# Antibody Fv variants against Arabidopsis DJ1C

The target is Protein DJ-1 homolog C (DJ1C) from Arabidopsis thaliana.

Target sequence: KKVLVPIGYGTEEIEAVVLVDVLRRAGADVTVASVEQKLEVEGSSGTRLLADVLISKCADQVYDLVALPGGMPGAVRLRDCEILEKIMKRQAEDKRLYGAISMAPAITLLPWGLLTRKRTTGHPAFFGKLPTFWAVKTNIQISGELTTSRGPGTSFQFALSLAEQLF

Starting Fv, numbered sequentially along each chain: VH: EVQLVQSGAEVKKPGASVKVSCKASGYTFTSYYIHWVRQAPGQGLEWIGGINPSSGYTFYRRKFQGRVTMTADTSTSTVYMELSSLRSEDTAVYYCAREPWYDSGWDYWGQGTLVTVSS VL: DVQVTQSPSSLSASVGDRVTITCRSSQSLLYSSGKTYLSWYLHKPGKAPQLLIYEVSNRFSGVPDRFSGSGSGTDFTLTISSLQPEDFATYYCQQYYETPYTFGQGTKVEIK

All structures and binding effects described here are computed, and none is measured.

## Variant 1: heavy-chain Y57->W + W101->Y

Problem: Heavy-chain Y57 (CDR-H2) hydrogen-bonds to target T31 and lies against T31, D52 and V53. Heavy-chain W101 (CDR-H3) rests on target L39. How do these mutations affect the thermodynamic favourability of binding?

Solution: It is predicted to go up, and this variant becomes the running best. W57 keeps the old contacts and reaches target V30, while Y101 still covers L39. Light-chain Y31 also meets target C81. A smaller ring seems sufficient for L39, but neither mutation can be credited alone.

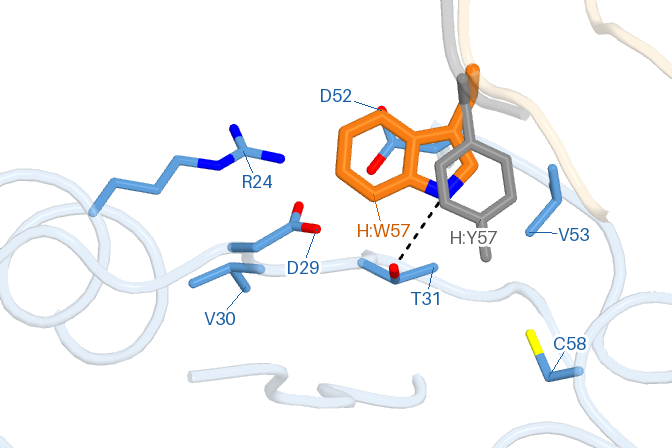
Heavy-chain Y57->W near target V30, T31, D52 and V53, with the old side chain gray, the new one orange and target residues blue. In every panel, a dashed line is a polar contact in that particular model; only those that persist from model to model count as bonds in the text.

## Variant 2: heavy-chain E99->D + light-chain E98->S

Problem: Heavy-chain E99 (CDR-H3) forms a salt bridge with target K57. Light-chain E98 (CDR-L3) forms one with target K86 and touches A59 and I83. Indicate whether the pair raises, lowers or preserves binding.

Solution: It lowers predicted binding sharply and is discarded. The Fv can no longer be placed reliably. Aspartate may be too short to reach K57, and serine has no charge to offer K86.

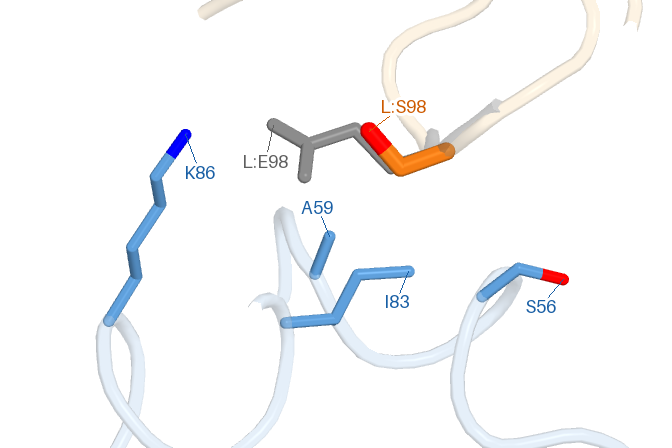
Light-chain E98->S with target A59, I83 and K86.

## Variant 3: heavy-chain W57->Y + light-chain S33->Y

Problem: Heavy-chain W57 covers target V30, T31, D52 and V53, and light-chain S33 (CDR-L1) touches target Q37. In which direction, if any, does binding change?

Solution: Upward: modelled binding improves, giving a new running best. Y57 resumes its original contacts, light-chain Y33 finds no lasting partner, and heavy-chain D103 now lies against Q37. Light-chain Y31 loses target V35 and C81. These contacts do not clearly explain the gain.

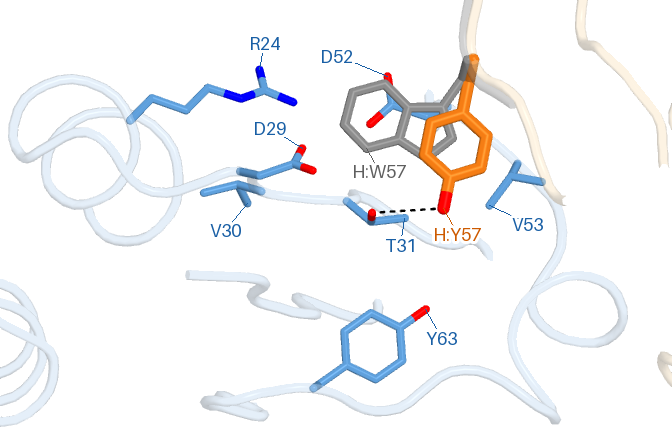
Heavy-chain W57->Y with target V30, T31, D52 and V53.

## Variant 4: heavy-chain F59->E + light-chain T99->L + Y101->H

Problem: Heavy-chain F59 (CDR-H2) rests on target V53 and K57. In CDR-L3, light-chain T99 hydrogen-bonds to target D60 and the backbone of S56, K57 and A59, while light-chain Y101 bonds to S56 and K57. Are the mutations tolerated without loss of affinity?

Solution: No, predicted affinity falls steeply, and the running best stands. No dependable binding pose emerges. Leucine lacks threonine's hydroxyl, histidine is shorter than tyrosine, and glutamate removes a nonpolar face, so together they probably dismantle the network around K57.

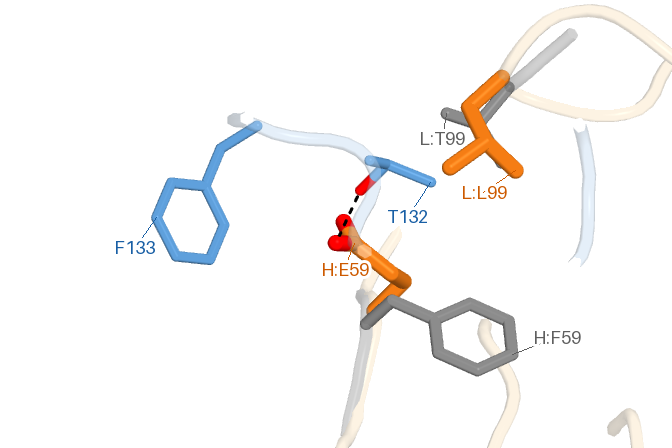
Light-chain T99->L and heavy-chain F59->E with target T132 and F133, the old binder superimposed on the new pose.

## Variant 5: heavy-chain Y102->N + light-chain Y31->L + S32->P

Problem: Heavy-chain Y102 (CDR-H3) lies against target Q37. In CDR-L1, light-chain Y31 covers target I83 and light-chain S32 grazes E82. Estimate whether this set improves, impairs or maintains binding.

Solution: It is predicted to impair binding severely and is dropped. The model settles on no trustworthy pose. Proline removes a backbone NH and may distort CDR-L1, though losing the aromatic rings could also matter.

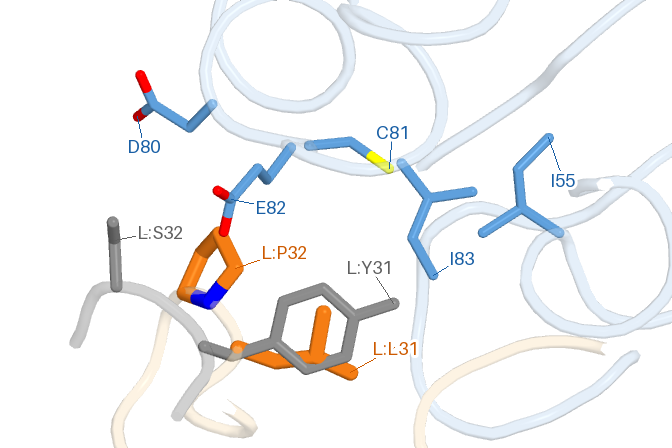
Light-chain Y31->L + S32->P with target D80, C81, E82 and I83.

## Variant 6: heavy-chain R61->N + light-chain Y31->R + Y33->S

Problem: Heavy-chain R61 (framework) brushes target D60. Light-chain Y31 covers target I83, and light-chain Y33 has no stable contact. How is the favourability of binding affected?

Solution: It goes up slightly in the prediction, and all three mutations enter the running best. N61 and S33 hold no steady contact, R31 lightly touches target Q37, S56, E82 and I83, and light-chain Y97 loses a hydrogen bond to E82. A positive charge near acidic E82 may help, but the evidence is thin.

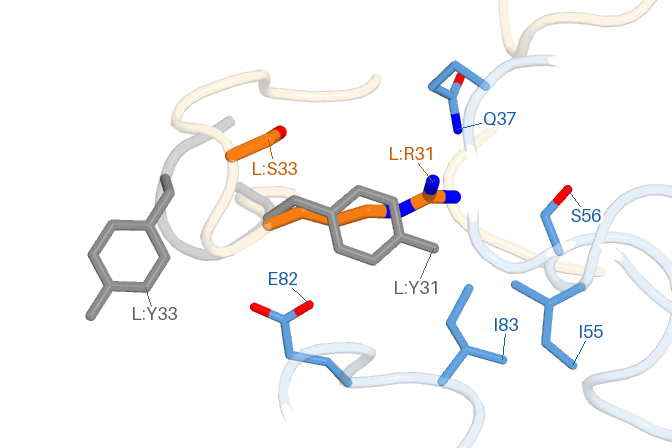
Light-chain Y31->R + Y33->S with target Q37, S56, E82 and I83.

## Variant 7: light-chain Q27->E

Problem: Light-chain Q27 (CDR-L1) only just reaches target K86. Does glutamate raise, lower or preserve binding?

Solution: It roughly preserves computed binding and is not kept. E27 forms a salt bridge with K86 and heavy-chain R62 meets target D60, but light-chain S32 loses a hydrogen bond to target E82. The new charge pair may barely repay the cost of shedding water.

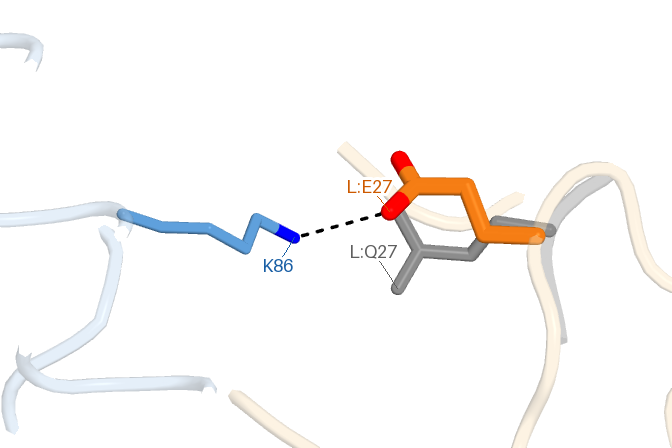
Light-chain Q27->E with target K86.

## Variant 8: light-chain S32->K

Problem: Light-chain S32 hydrogen-bonds to target E82 and the backbone of D80. Indicate the direction of any change in binding.

Solution: No clear change is predicted, so the running best stays. K32 lies along both acidic residues, forms a salt bridge with D80 and keeps its backbone bond to E82. These gains may simply offset the lost serine hydroxyl bonds.

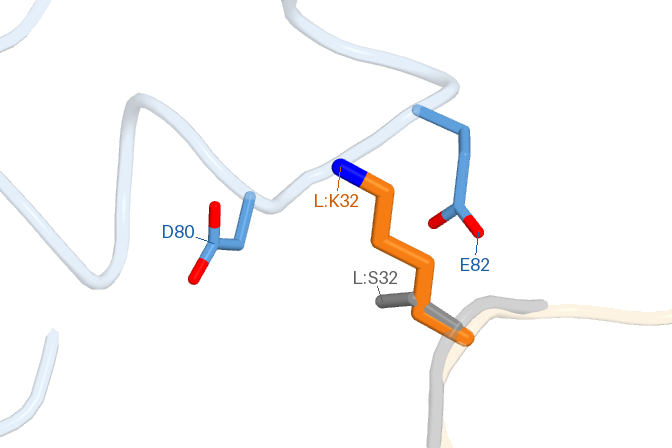
Light-chain S32->K with target D80 and E82.

## Variant 9: heavy-chain Y57->H

Problem: Heavy-chain Y57 sits against target T31, D52 and V53. Is histidine tolerated without loss of affinity?

Solution: Yes, predicted affinity is about unchanged, though the running best retains tyrosine. H57 covers the same residues, while other contacts shuffle around target Q37, V53 and L54. This patch seems to accept flat rings of several sizes.

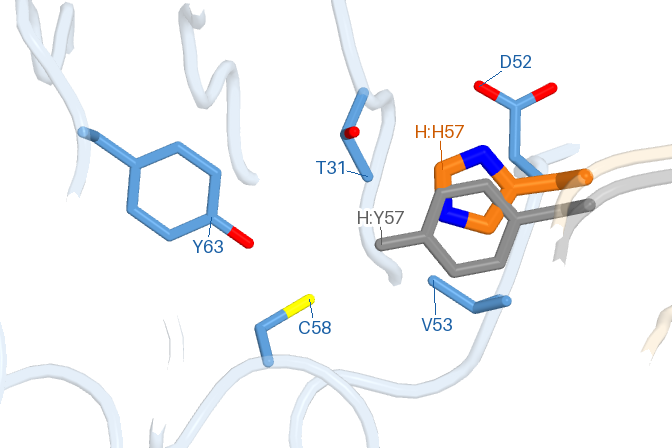
Heavy-chain Y57->H with target T31, D52 and V53.

## Variant 10: heavy-chain N61->R + light-chain S32->K

Problem: Heavy-chain N61 has no regular target partner, and light-chain S32 hydrogen-bonds to target D80 and E82. Estimate whether the pair improves, impairs or maintains binding.

Solution: It is expected to improve binding slightly, and both mutations are carried forward. R61 brushes target D60 again, and K32 forms its salt bridge with D80. Since K32 alone is neutral, the gain may come from R61 or the combination, perhaps through added positive charge near acidic residues.

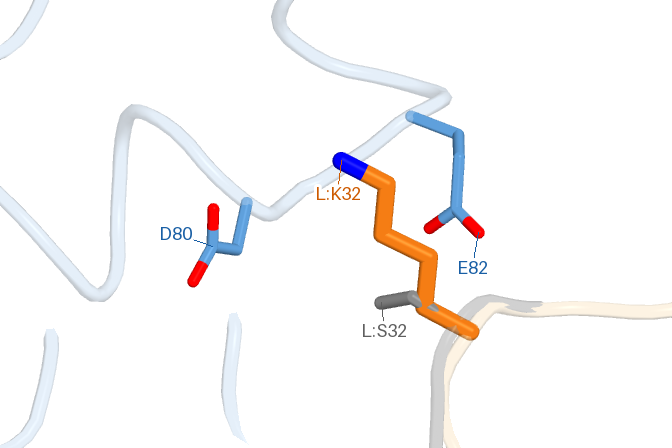
Light-chain S32->K with target D80 and E82.

## Variant 11: heavy-chain Y102->A + light-chain Y97->F + E98->L

Problem: Heavy-chain Y102 touches target Q37, and light-chain Y97 (CDR-L3) touches target I83. Light-chain E98 meets target A59 and pairs with K86. What happens to the favourability of binding?

Solution: It is essentially unaffected in the model, and the running best stands. A102, F97 and L98 still meet Q37, I83 and A59 respectively. The K86 salt bridge disappears, as does that between light-chain K32 and target D80, while heavy-chain R62 and light-chain R31 gain contacts with target D60 and E82 respectively. Light-chain E98's charge thus looks dispensable, which casts suspicion on heavy-chain E99->D in variant 2.

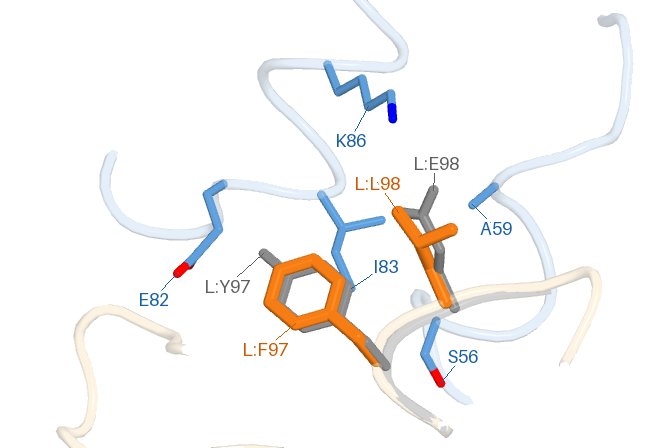
Light-chain Y97->F + E98->L with target A59, I83 and K86.

## Variant 12: light-chain Q27->E

Problem: In the present running best, light-chain Q27 hydrogen-bonds to target K86. Indicate whether glutamate now raises, lowers or preserves binding.

Solution: It approximately preserves predicted binding and is again left out. A salt bridge replaces the hydrogen bond, further suggesting that pairing charges with K86 earns little.

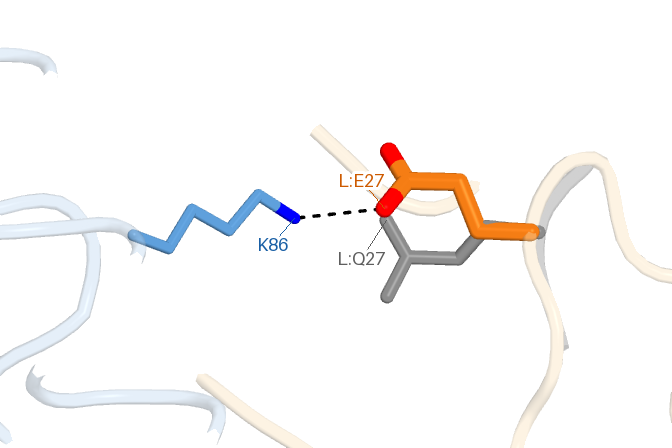
Light-chain Q27->E with target K86.

## Variant 13: heavy-chain Y101->T + light-chain T99->H

Problem: Heavy-chain Y101 rests on target L39. Light-chain T99 hydrogen-bonds to target D60 and the backbone of S56 and K57. Which way, if either, does binding move?

Solution: Downward: computed binding deteriorates, and the pair is dropped. T101 still touches L39. H99 keeps the D60 bond and lies against K57 but loses the backbone bonds, a plausible cause. The lost ring over L39 may contribute too. Elsewhere, heavy-chain R62 nears like-charged target R90, light-chain K32 loses its D80 salt bridge, and light-chain R31 gains one with target E82.

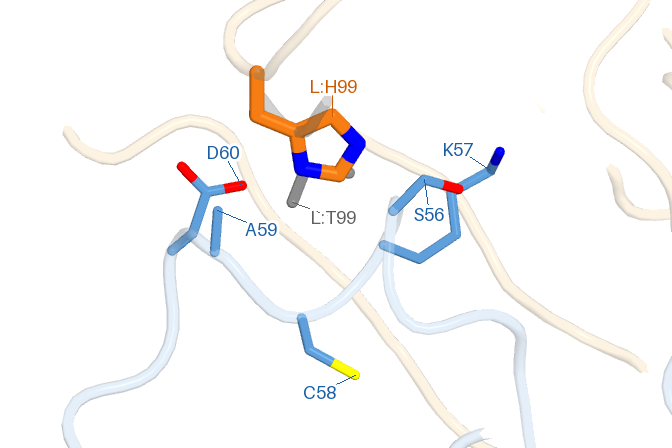
Light-chain T99->H with target S56, K57 and D60.

## Variant 14: heavy-chain R62->Q + W106->F + light-chain K32->S

Problem: Heavy-chain R62 (framework) grazes target D60, Q61 and V62, while heavy-chain W106 (CDR-H3) makes no persistent contact. Light-chain K32 pairs with target D80 and lies along E82. Is this set tolerated without loss of affinity?

Solution: No, predicted affinity drops, so the running best remains. S32 hydrogen-bonds to E82 but gives up D80, Q62 only brushes D60 and Q61, and F106 still has no steady partner. Reduced positive charge near these acidic patches may be responsible, although F106 could also alter packing within the Fv.

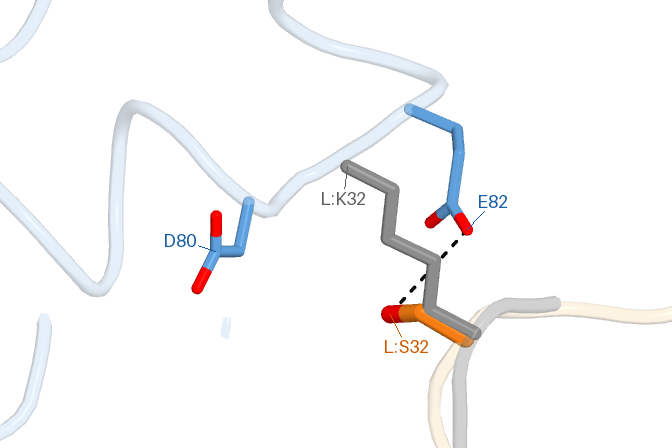
Light-chain K32->S with target D80 and E82.

## The final design

Variant 10 is the overall best and is predicted to bind far better than the start. Its net mutations are heavy-chain W101->Y and light-chain Y31->R + S32->K.

Final sequence: VH: EVQLVQSGAEVKKPGASVKVSCKASGYTFTSYYIHWVRQAPGQGLEWIGGINPSSGYTFYRRKFQGRVTMTADTSTSTVYMELSSLRSEDTAVYYCAREPYYDSGWDYWGQGTLVTVSS VL: DVQVTQSPSSLSASVGDRVTITCRSSQSLLRKSGKTYLSWYLHKPGKAPQLLIYEVSNRFSGVPDRFSGSGSGTDFTLTISSLQPEDFATYYCQQYYETPYTFGQGTKVEIK

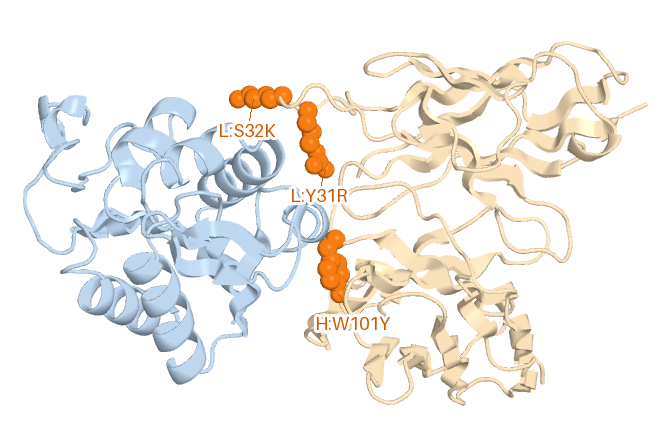
The whole final complex, with the target pale blue, the binder pale orange and side chains that differ from the start as orange spheres.

## What DJ1C wants from a binder

The predictions favour an intact network around target S56 and K57. Heavy-chain E99 and D103 supply negative charge for K57, heavy-chain Y33 and F59 lay aromatic rings against V53 and K57, and light-chain T99 and Y101 provide hydrogen-bonding hydroxyls.

Around this core, they favour a ring at heavy-chain 57 over target T31, D52 and V53, and tyrosine at heavy-chain 101 over target L39. Basic side chains at light-chain 31 and 32, near target D80 and E82, appear in modestly improved variants, though neither is shown to help alone. Salt bridges to target K86 seem to add little, and heavy-chain 102 can be small.

The predictions argue against shortening heavy-chain E99, making heavy-chain F59 acidic, replacing light-chain T99 or Y101, putting proline at light-chain 32, or stripping positive charge near target D60 and D80. Each warning is an inference from variants carrying several mutations.